# Mutations in a minibinder against a pentapeptide MXKDX repeat protein

The target is a pentapeptide MXKDX repeat protein from the Sinorhizobium/Ensifer group.

Target sequence: MLKTMLTAAALFVAATPPAFALSDIVCDQSNMSKLEKDVKSIKDEMKKDYANKELAMAKDALASNDSDKCKTHMSNAMKGNDPM

Starting binder: SPEEERLARELVRTLERIKRKWQSLSKEEKEEFKRKMMEMAKNLPEDQKRLVRMFLVQLELGLDVEHFMEMAEDEPVRPLLEFFRRFAEKHLN

Here is the predicted structure of the unmutated complex.
Amino acid sequence: MLKTMLTAAALFVAATPPAFALSDIVCDQSNMSKLEKDVKSIKDEMKKDYANKELAMAKDALASNDSDKCKTHMSNAMKGNDPM
Amino acid sequence: SPEEERLARELVRTLERIKRKWQSLSKEEKEEFKRKMMEMAKNLPEDQKRLVRMFLVQLELGLDVEHFMEMAEDEPVRPLLEFFRRFAEKHLN
């Protein structure tokens, strides 16, 4: 079957890009604590200081029940932990 | 107050101009840009110097200027505006 042969390898190899959005971040105390541990492990002192500031703003937003603000600050704190 | 709002709008415009310049730079030019900005920030009060460091991290991360404005919202606008204007005049021409 021609269609079966055309779909075999190429489409399967290209299939799964990661797609994370702010809606995937859970703003609660448990995830805040996990993020705090990750921030402590940041080696670059300027990036760590930045991430700590974002984390503090996320905690304030959690206390104020502002989920959108909380998720935004948690996302920014995660970006401060630079992947390669 | 109306004056603080005007100064904040001017700060946003100045930071956007600085960000546009940053985006045009090579990796090596970005490192020199950071060195120049931190040298100018050397004599600022520590709280203002820390905000300048935060701005540079935000540039590296590609964040919008509005993130800096939120982070700096409890700080006087005029000293920050004066610093970034001096930087822009000296290094962006």

All structures and binding outcomes here are computed predictions, not measurements.

## Helix 3, helix 4 and the connecting loop

The first step changes binder Leu61 to Gln, in helix 3, and predicted binding weakens. Neither the starting design nor this more polar variant docks convincingly, so no contact explains the difference. The starting design remains the baseline.

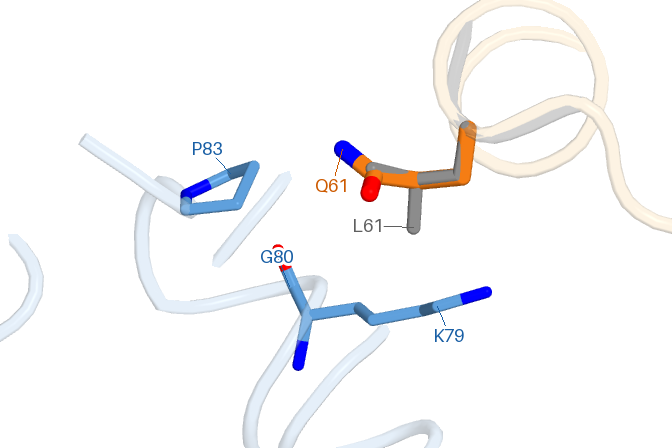
Leu61 to Gln near target Lys79, Gly80 and Pro83, with the old side chain gray, the new one orange and target residues blue. Here and below, any dashes link polar atoms that lie close in one sampled model; only those that persist from model to model count as bonds in the text.

The binder with Leu63 to Tyr in the loop and His67 to Leu in helix 4 is expected to bind less avidly than the baseline. Its placement is again uncertain, and the effects of the two mutations cannot be separated.

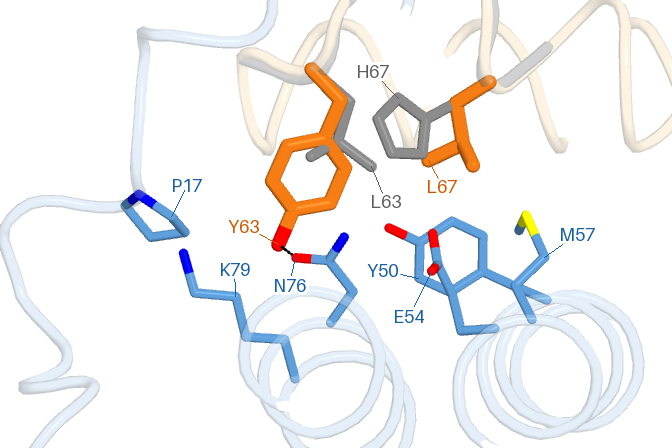
Leu63 to Tyr and His67 to Leu, with target Tyr50, Glu54, Met57, Asn76 and Lys79.

The predicted effect of binder His67 to Asn alone is favorable. A defined complex now emerges, with Asn67 lightly touching target Tyr50, Glu54 and Asn76. A small amide that can both donate and accept hydrogen bonds may fit this polar patch better than a histidine ring. This design becomes the baseline.

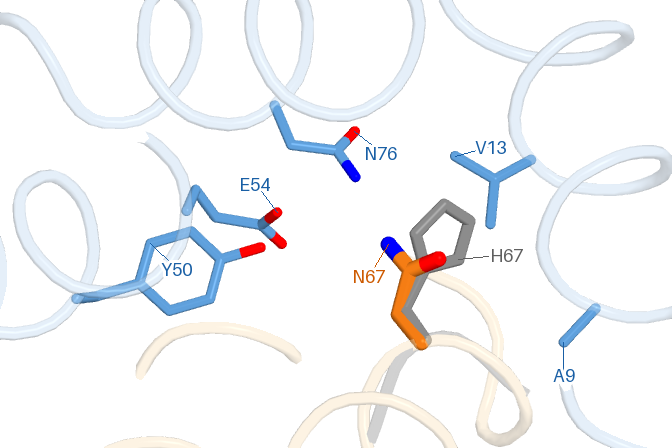
His67 to Asn, with target Tyr50, Glu54 and Asn76.

With binder Glu70 to Gln, in helix 4, predicted binding weakens. Glu70 packs against target Met57, forms a salt bridge with Lys69 and hydrogen-bonds to His73, whereas the variant has no reliable placement. Glutamine keeps the shape but removes the charge, which suggests that the salt bridge matters.

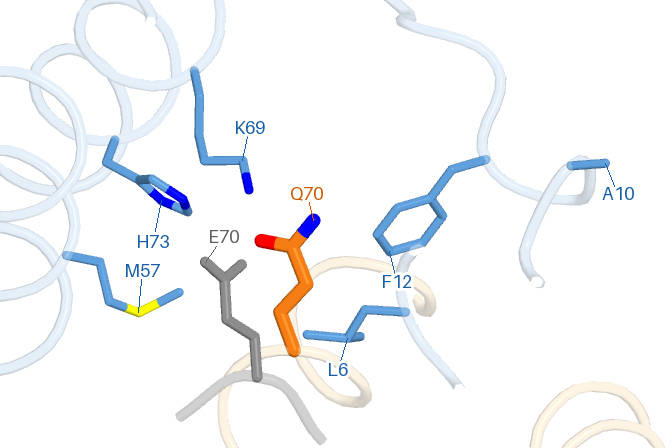
Glu70 to Gln, with target Met57, Lys69 and His73.

## The helix 3 face and other binder sites

The binder with Val57 to Leu in helix 3 and Glu66 to Trp in helix 4 is expected to bind far less avidly than the baseline. Val57 rests on target Met46 and Tyr50, while Glu66 has no consistent partner. The variant loses its defined pose. Leucine may crowd the space that valine fills, but the bulky tryptophan could also be responsible.

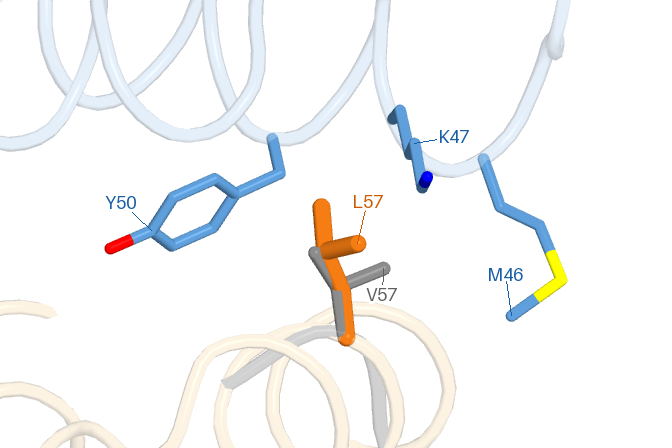
Val57 to Leu, overlaid on the earlier pose, with target Met46, Lys47 and Tyr50.

The predicted effect of binder Val12 to Ile in helix 1, together with Arg50 to Lys in helix 3, is detrimental. Val12 makes no lasting target contact, but Arg50 packs against target Asp49 and forms a salt bridge with it. Docking becomes uncertain even though lysine keeps the charge. Arginine's longer reach and forked tip may suit the carboxylate better, although this step does not isolate that mutation.

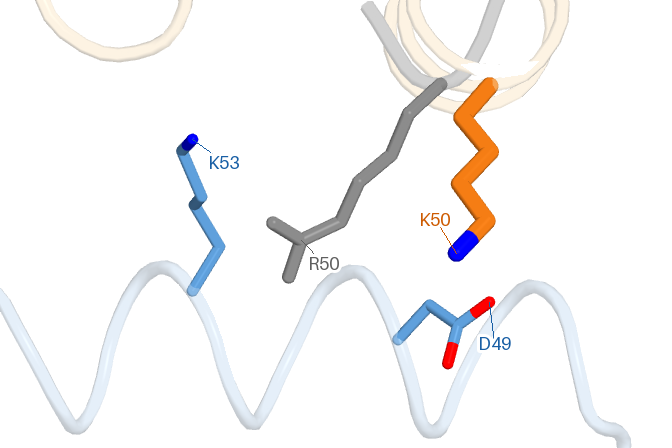
Arg50 to Lys, with target Asp49 and Lys53.

With binder Met54 to Phe and Leu59 to Asn, both in helix 3, predicted binding improves greatly. Phe54 packs against the same target residues as methionine does: Asp49, Tyr50 and Lys53. Position 59 has no persistent contact in either form. Elsewhere, binder Met71 gains packing on target Met57, and binder Arg50 stops packing on Asp49 but keeps the salt bridge.

A rigid ring plausibly covers the target's tyrosine and the hydrocarbon stem of its lysine better than flexible methionine does. The gain nevertheless belongs to the pair, and both mutations enter the baseline.

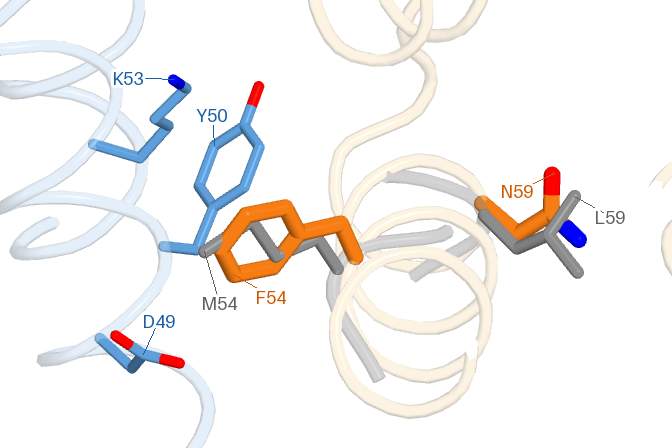
Met54 to Phe and Leu59 to Asn, with target Asp49, Tyr50 and Lys53.

The binder with Arg53 to Tyr, in helix 3, is expected to bind far less avidly than the baseline. Arg53 lies against target Met46, and the variant no longer docks with confidence. A stiff ring may be unable to follow the methionine as arginine's flexible chain does, or the lost charge may matter.

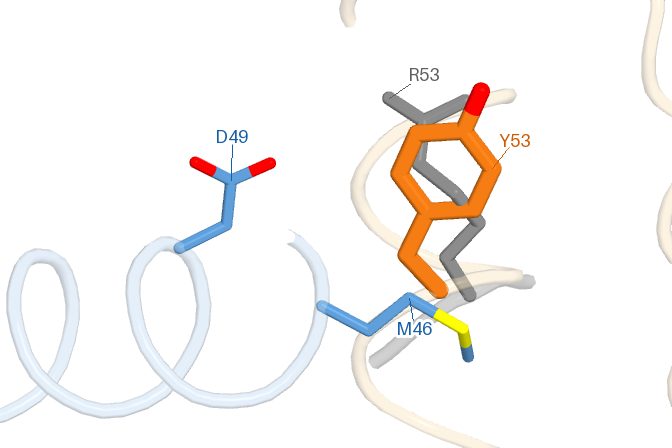
Arg53 to Tyr, with target Met46 and Asp49.

The predicted effect of binder Val57 to Tyr with Met71 to Asn is strongly detrimental. Val57 sits on target Met46 and Tyr50, and Met71 in helix 4 spans target Tyr50, Lys53, Glu54 and Met57. No dependable pose survives. Excess bulk at the first site or lost hydrophobic surface at the second could each account for this.

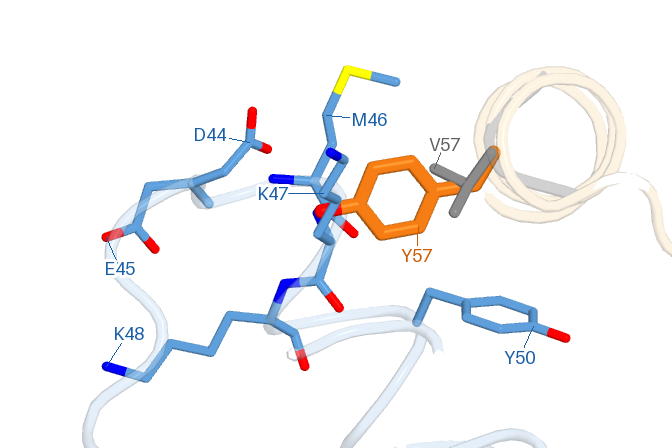
Val57 to Tyr, overlaid on the earlier pose, with target Met46, Lys47 and Tyr50.

With binder Phe54 to His and Leu63 to Glu, predicted binding weakens sharply. In the baseline, Phe54 covers target Asp49, Tyr50 and Lys53, and Leu63 packs against Tyr50 and Asn76. The variant's placement is unresolved. Both mutations put polar groups where hydrophobic ones meet the target's tyrosine, a likely but shared cause.

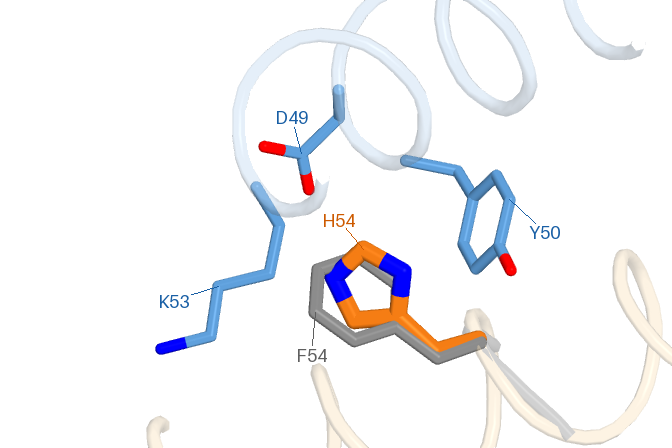
Phe54 to His, overlaid on the earlier pose, with target Asp49, Tyr50 and Lys53.

The binder with Glu60 to Val, in helix 3, is expected to bind far less avidly than the baseline. Glu60 only grazes target Lys47, so the contacts do not explain why the defined pose disappears. Longer-range attraction to the lysine, or valine's weaker preference for helices, may be involved.

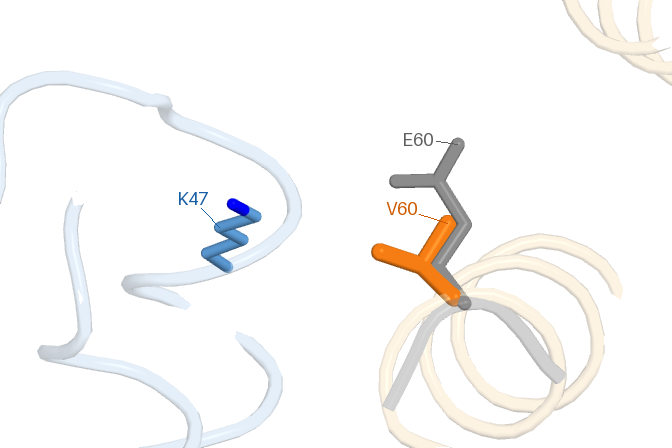
Glu60 to Val, with target Lys47.

## The surface around target Tyr50 and Met57

The predicted effect of binder Arg50 to Tyr with Met71 to Glu is strongly detrimental. The baseline has a salt bridge from Arg50 to target Asp49 and broad packing by Met71, while the variant has no trustworthy pose. Tyrosine cannot form that bridge, and glutamate would bring a negative charge close to target Glu54. Either could be costly.

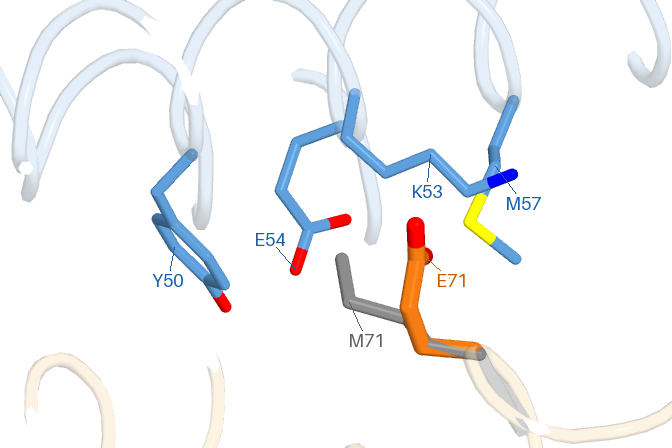
Met71 to Glu, overlaid on the earlier pose, with target Tyr50, Lys53, Glu54 and Met57.

With binder Met71 to Ile alone, predicted binding weakens sharply. The complex stays defined, and Ile71 still packs against target Tyr50, Lys53 and Met57, but it loses Glu54. Hydrophobicity alone therefore seems insufficient here. Methionine's long, unbranched chain probably lies across this surface in a way that the shorter, branched isoleucine cannot.

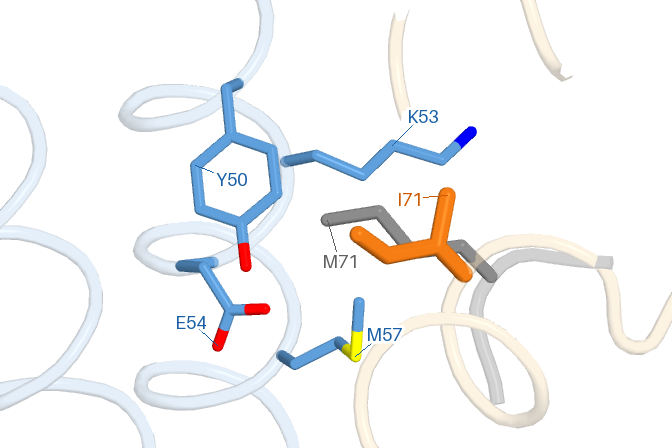
Met71 to Ile, with target Tyr50, Lys53, Glu54 and Met57.

The binder with Leu63 to Phe and Met71 to Gln is expected to bind far less avidly than the baseline. Both original residues pack on target Tyr50, and the variant fails to settle in a clear position. Glutamine approaches methionine's length but has a polar tip, while phenylalanine may be too large for the site by target Asn76. Their shares of the loss are unknown.

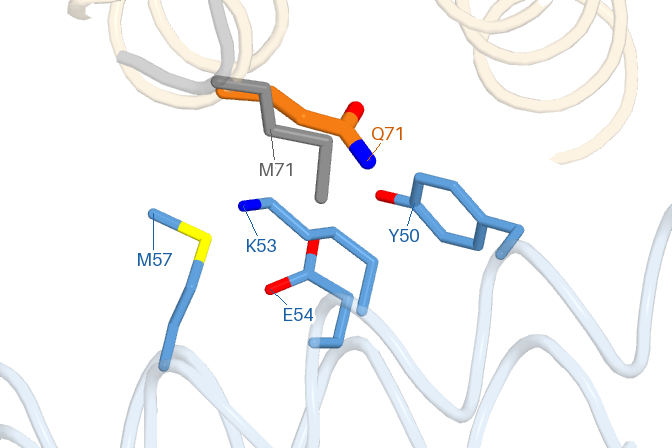
Met71 to Gln, overlaid on the earlier pose, with target Tyr50, Lys53, Glu54 and Met57.

The predicted effect of binder Phe54 to Val with Asn67 to Asp is strongly detrimental, and docking becomes uncertain. Valine offers much less surface than the ring that covers target Asp49, Tyr50 and Lys53. Asn67 only brushes target Asn76 in this baseline, but aspartate would add a charge that nearby target Glu54 could repel. Both explanations remain open.

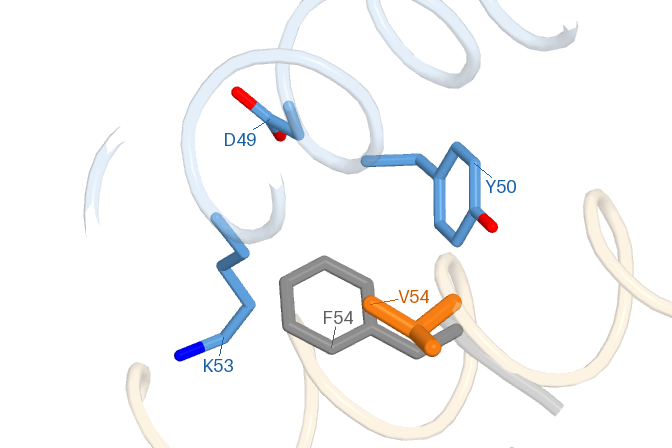
Phe54 to Val, with target Asp49, Tyr50 and Lys53.

## The region around target Asn76

With binder Asn67 to Leu and Glu70 to Ile, predicted binding weakens sharply. The baseline's light touch on target Asn76 and the contacts of Glu70 with target Met57, Lys69 and His73 give way to an ill-defined complex. Neither new side chain can hydrogen-bond or pair with a charge. The result agrees with the earlier loss from Glu70 to Gln, though both mutations may contribute.

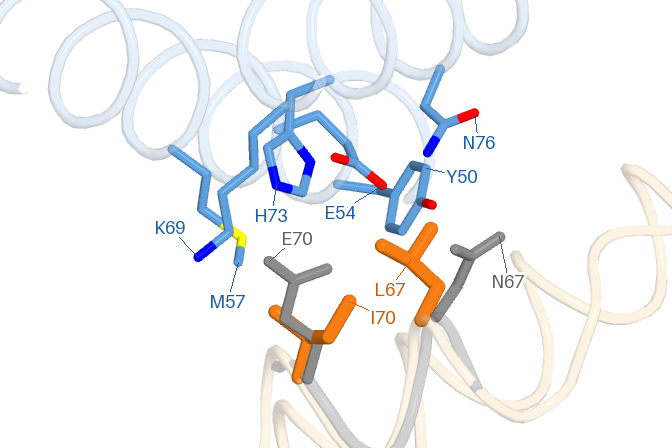
Glu70 to Ile and Asn67 to Leu, overlaid on the earlier pose, with target Tyr50, Glu54, Met57, Lys69, His73 and Asn76.

The binder with Arg50 to Leu and Asn67 to Tyr is expected to bind far less avidly than the baseline. Leu50 finds no stable partner, so the salt bridge to target Asp49 is gone, and Tyr67 packs on target Thr72 instead of brushing Asn76. The pose shifts, bringing binder Glu4, Glu5 and Ala8 against target Met5. These new contacts apparently do not make up for the disturbed interface.

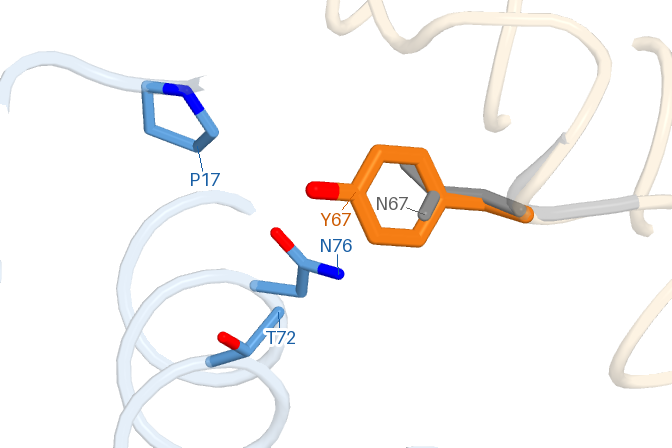
Asn67 to Tyr, with target Pro17, Thr72 and Asn76.

The predicted effect of binder Arg9 to Glu in helix 1, together with Leu63 to Ile, is favorable. Position 9 makes no steady contact before or after. Ile63 keeps leucine's packing on target Tyr50 and Asn76 and adds Lys79. Its different branching may fit this site better, although an indirect effect of the charge reversal cannot be excluded. Both mutations are kept.

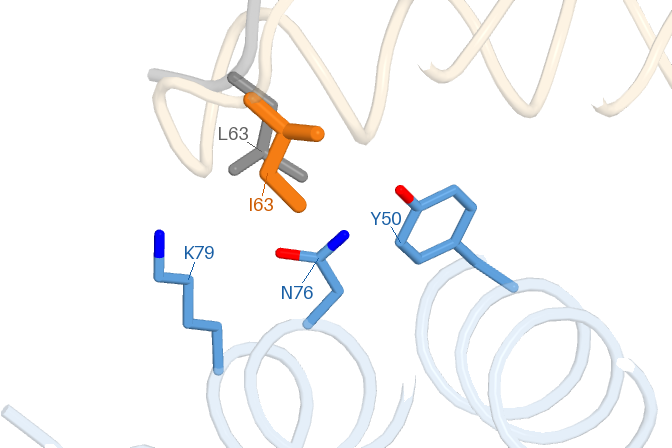
Leu63 to Ile, with target Tyr50, Asn76 and Lys79.

## What the target asks of a binder

The best design carries Arg9 to Glu, Met54 to Phe, Leu59 to Asn, Leu63 to Ile and His67 to Asn. It has a confidently modelled interface and is predicted to bind far better than the starting design.

Final binder: SPEEERLAEELVRTLERIKRKWQSLSKEEKEEFKRKMMEMAKNLPEDQKRLVRFFLVQNELGIDVENFMEMAEDEPVRPLLEFFRRFAEKHLN

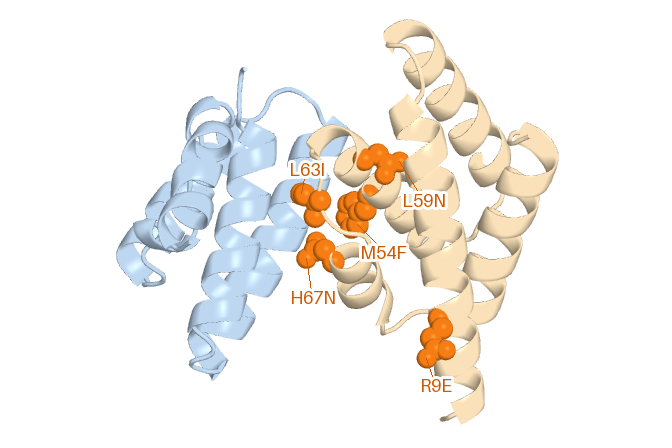
The final complex, with the target pale blue, the binder pale orange and the side chains that differ from the start as orange spheres.

The predictions favor a binder that surrounds target Tyr50 with closely fitting, mostly hydrophobic side chains. On the binder, these are an aromatic Phe54, a compact Val57, aliphatic Leu61 and Ile63 that also reach target Lys79, and a long, flexible Met71 that extends to target Met57. Small or neutral polar groups complete the site: in the final model, binder Gln58 hydrogen-bonds to target Tyr50, and binder Asn67 to both Tyr50 and Glu54.

Around this center, the predictions favor charged residues. Binder Arg50 pairs with target Asp49, and binder Glu70 with target Lys69 and His73. Binder Arg53 lies along target Met46, and binder Glu60 is worth retaining despite its marginal contact.

Single mutations argue against neutralizing binder Glu70, putting a branched chain in place of Met71, placing a ring at 53 or valine at 60, and, less clearly because neither design docks, making 61 polar. Paired mutations suggest, less firmly, avoiding replacements for Arg50, extra bulk at 57, small or polar residues at 54, aromatic or charged ones at 63, and hydrophobic or acidic ones at 67.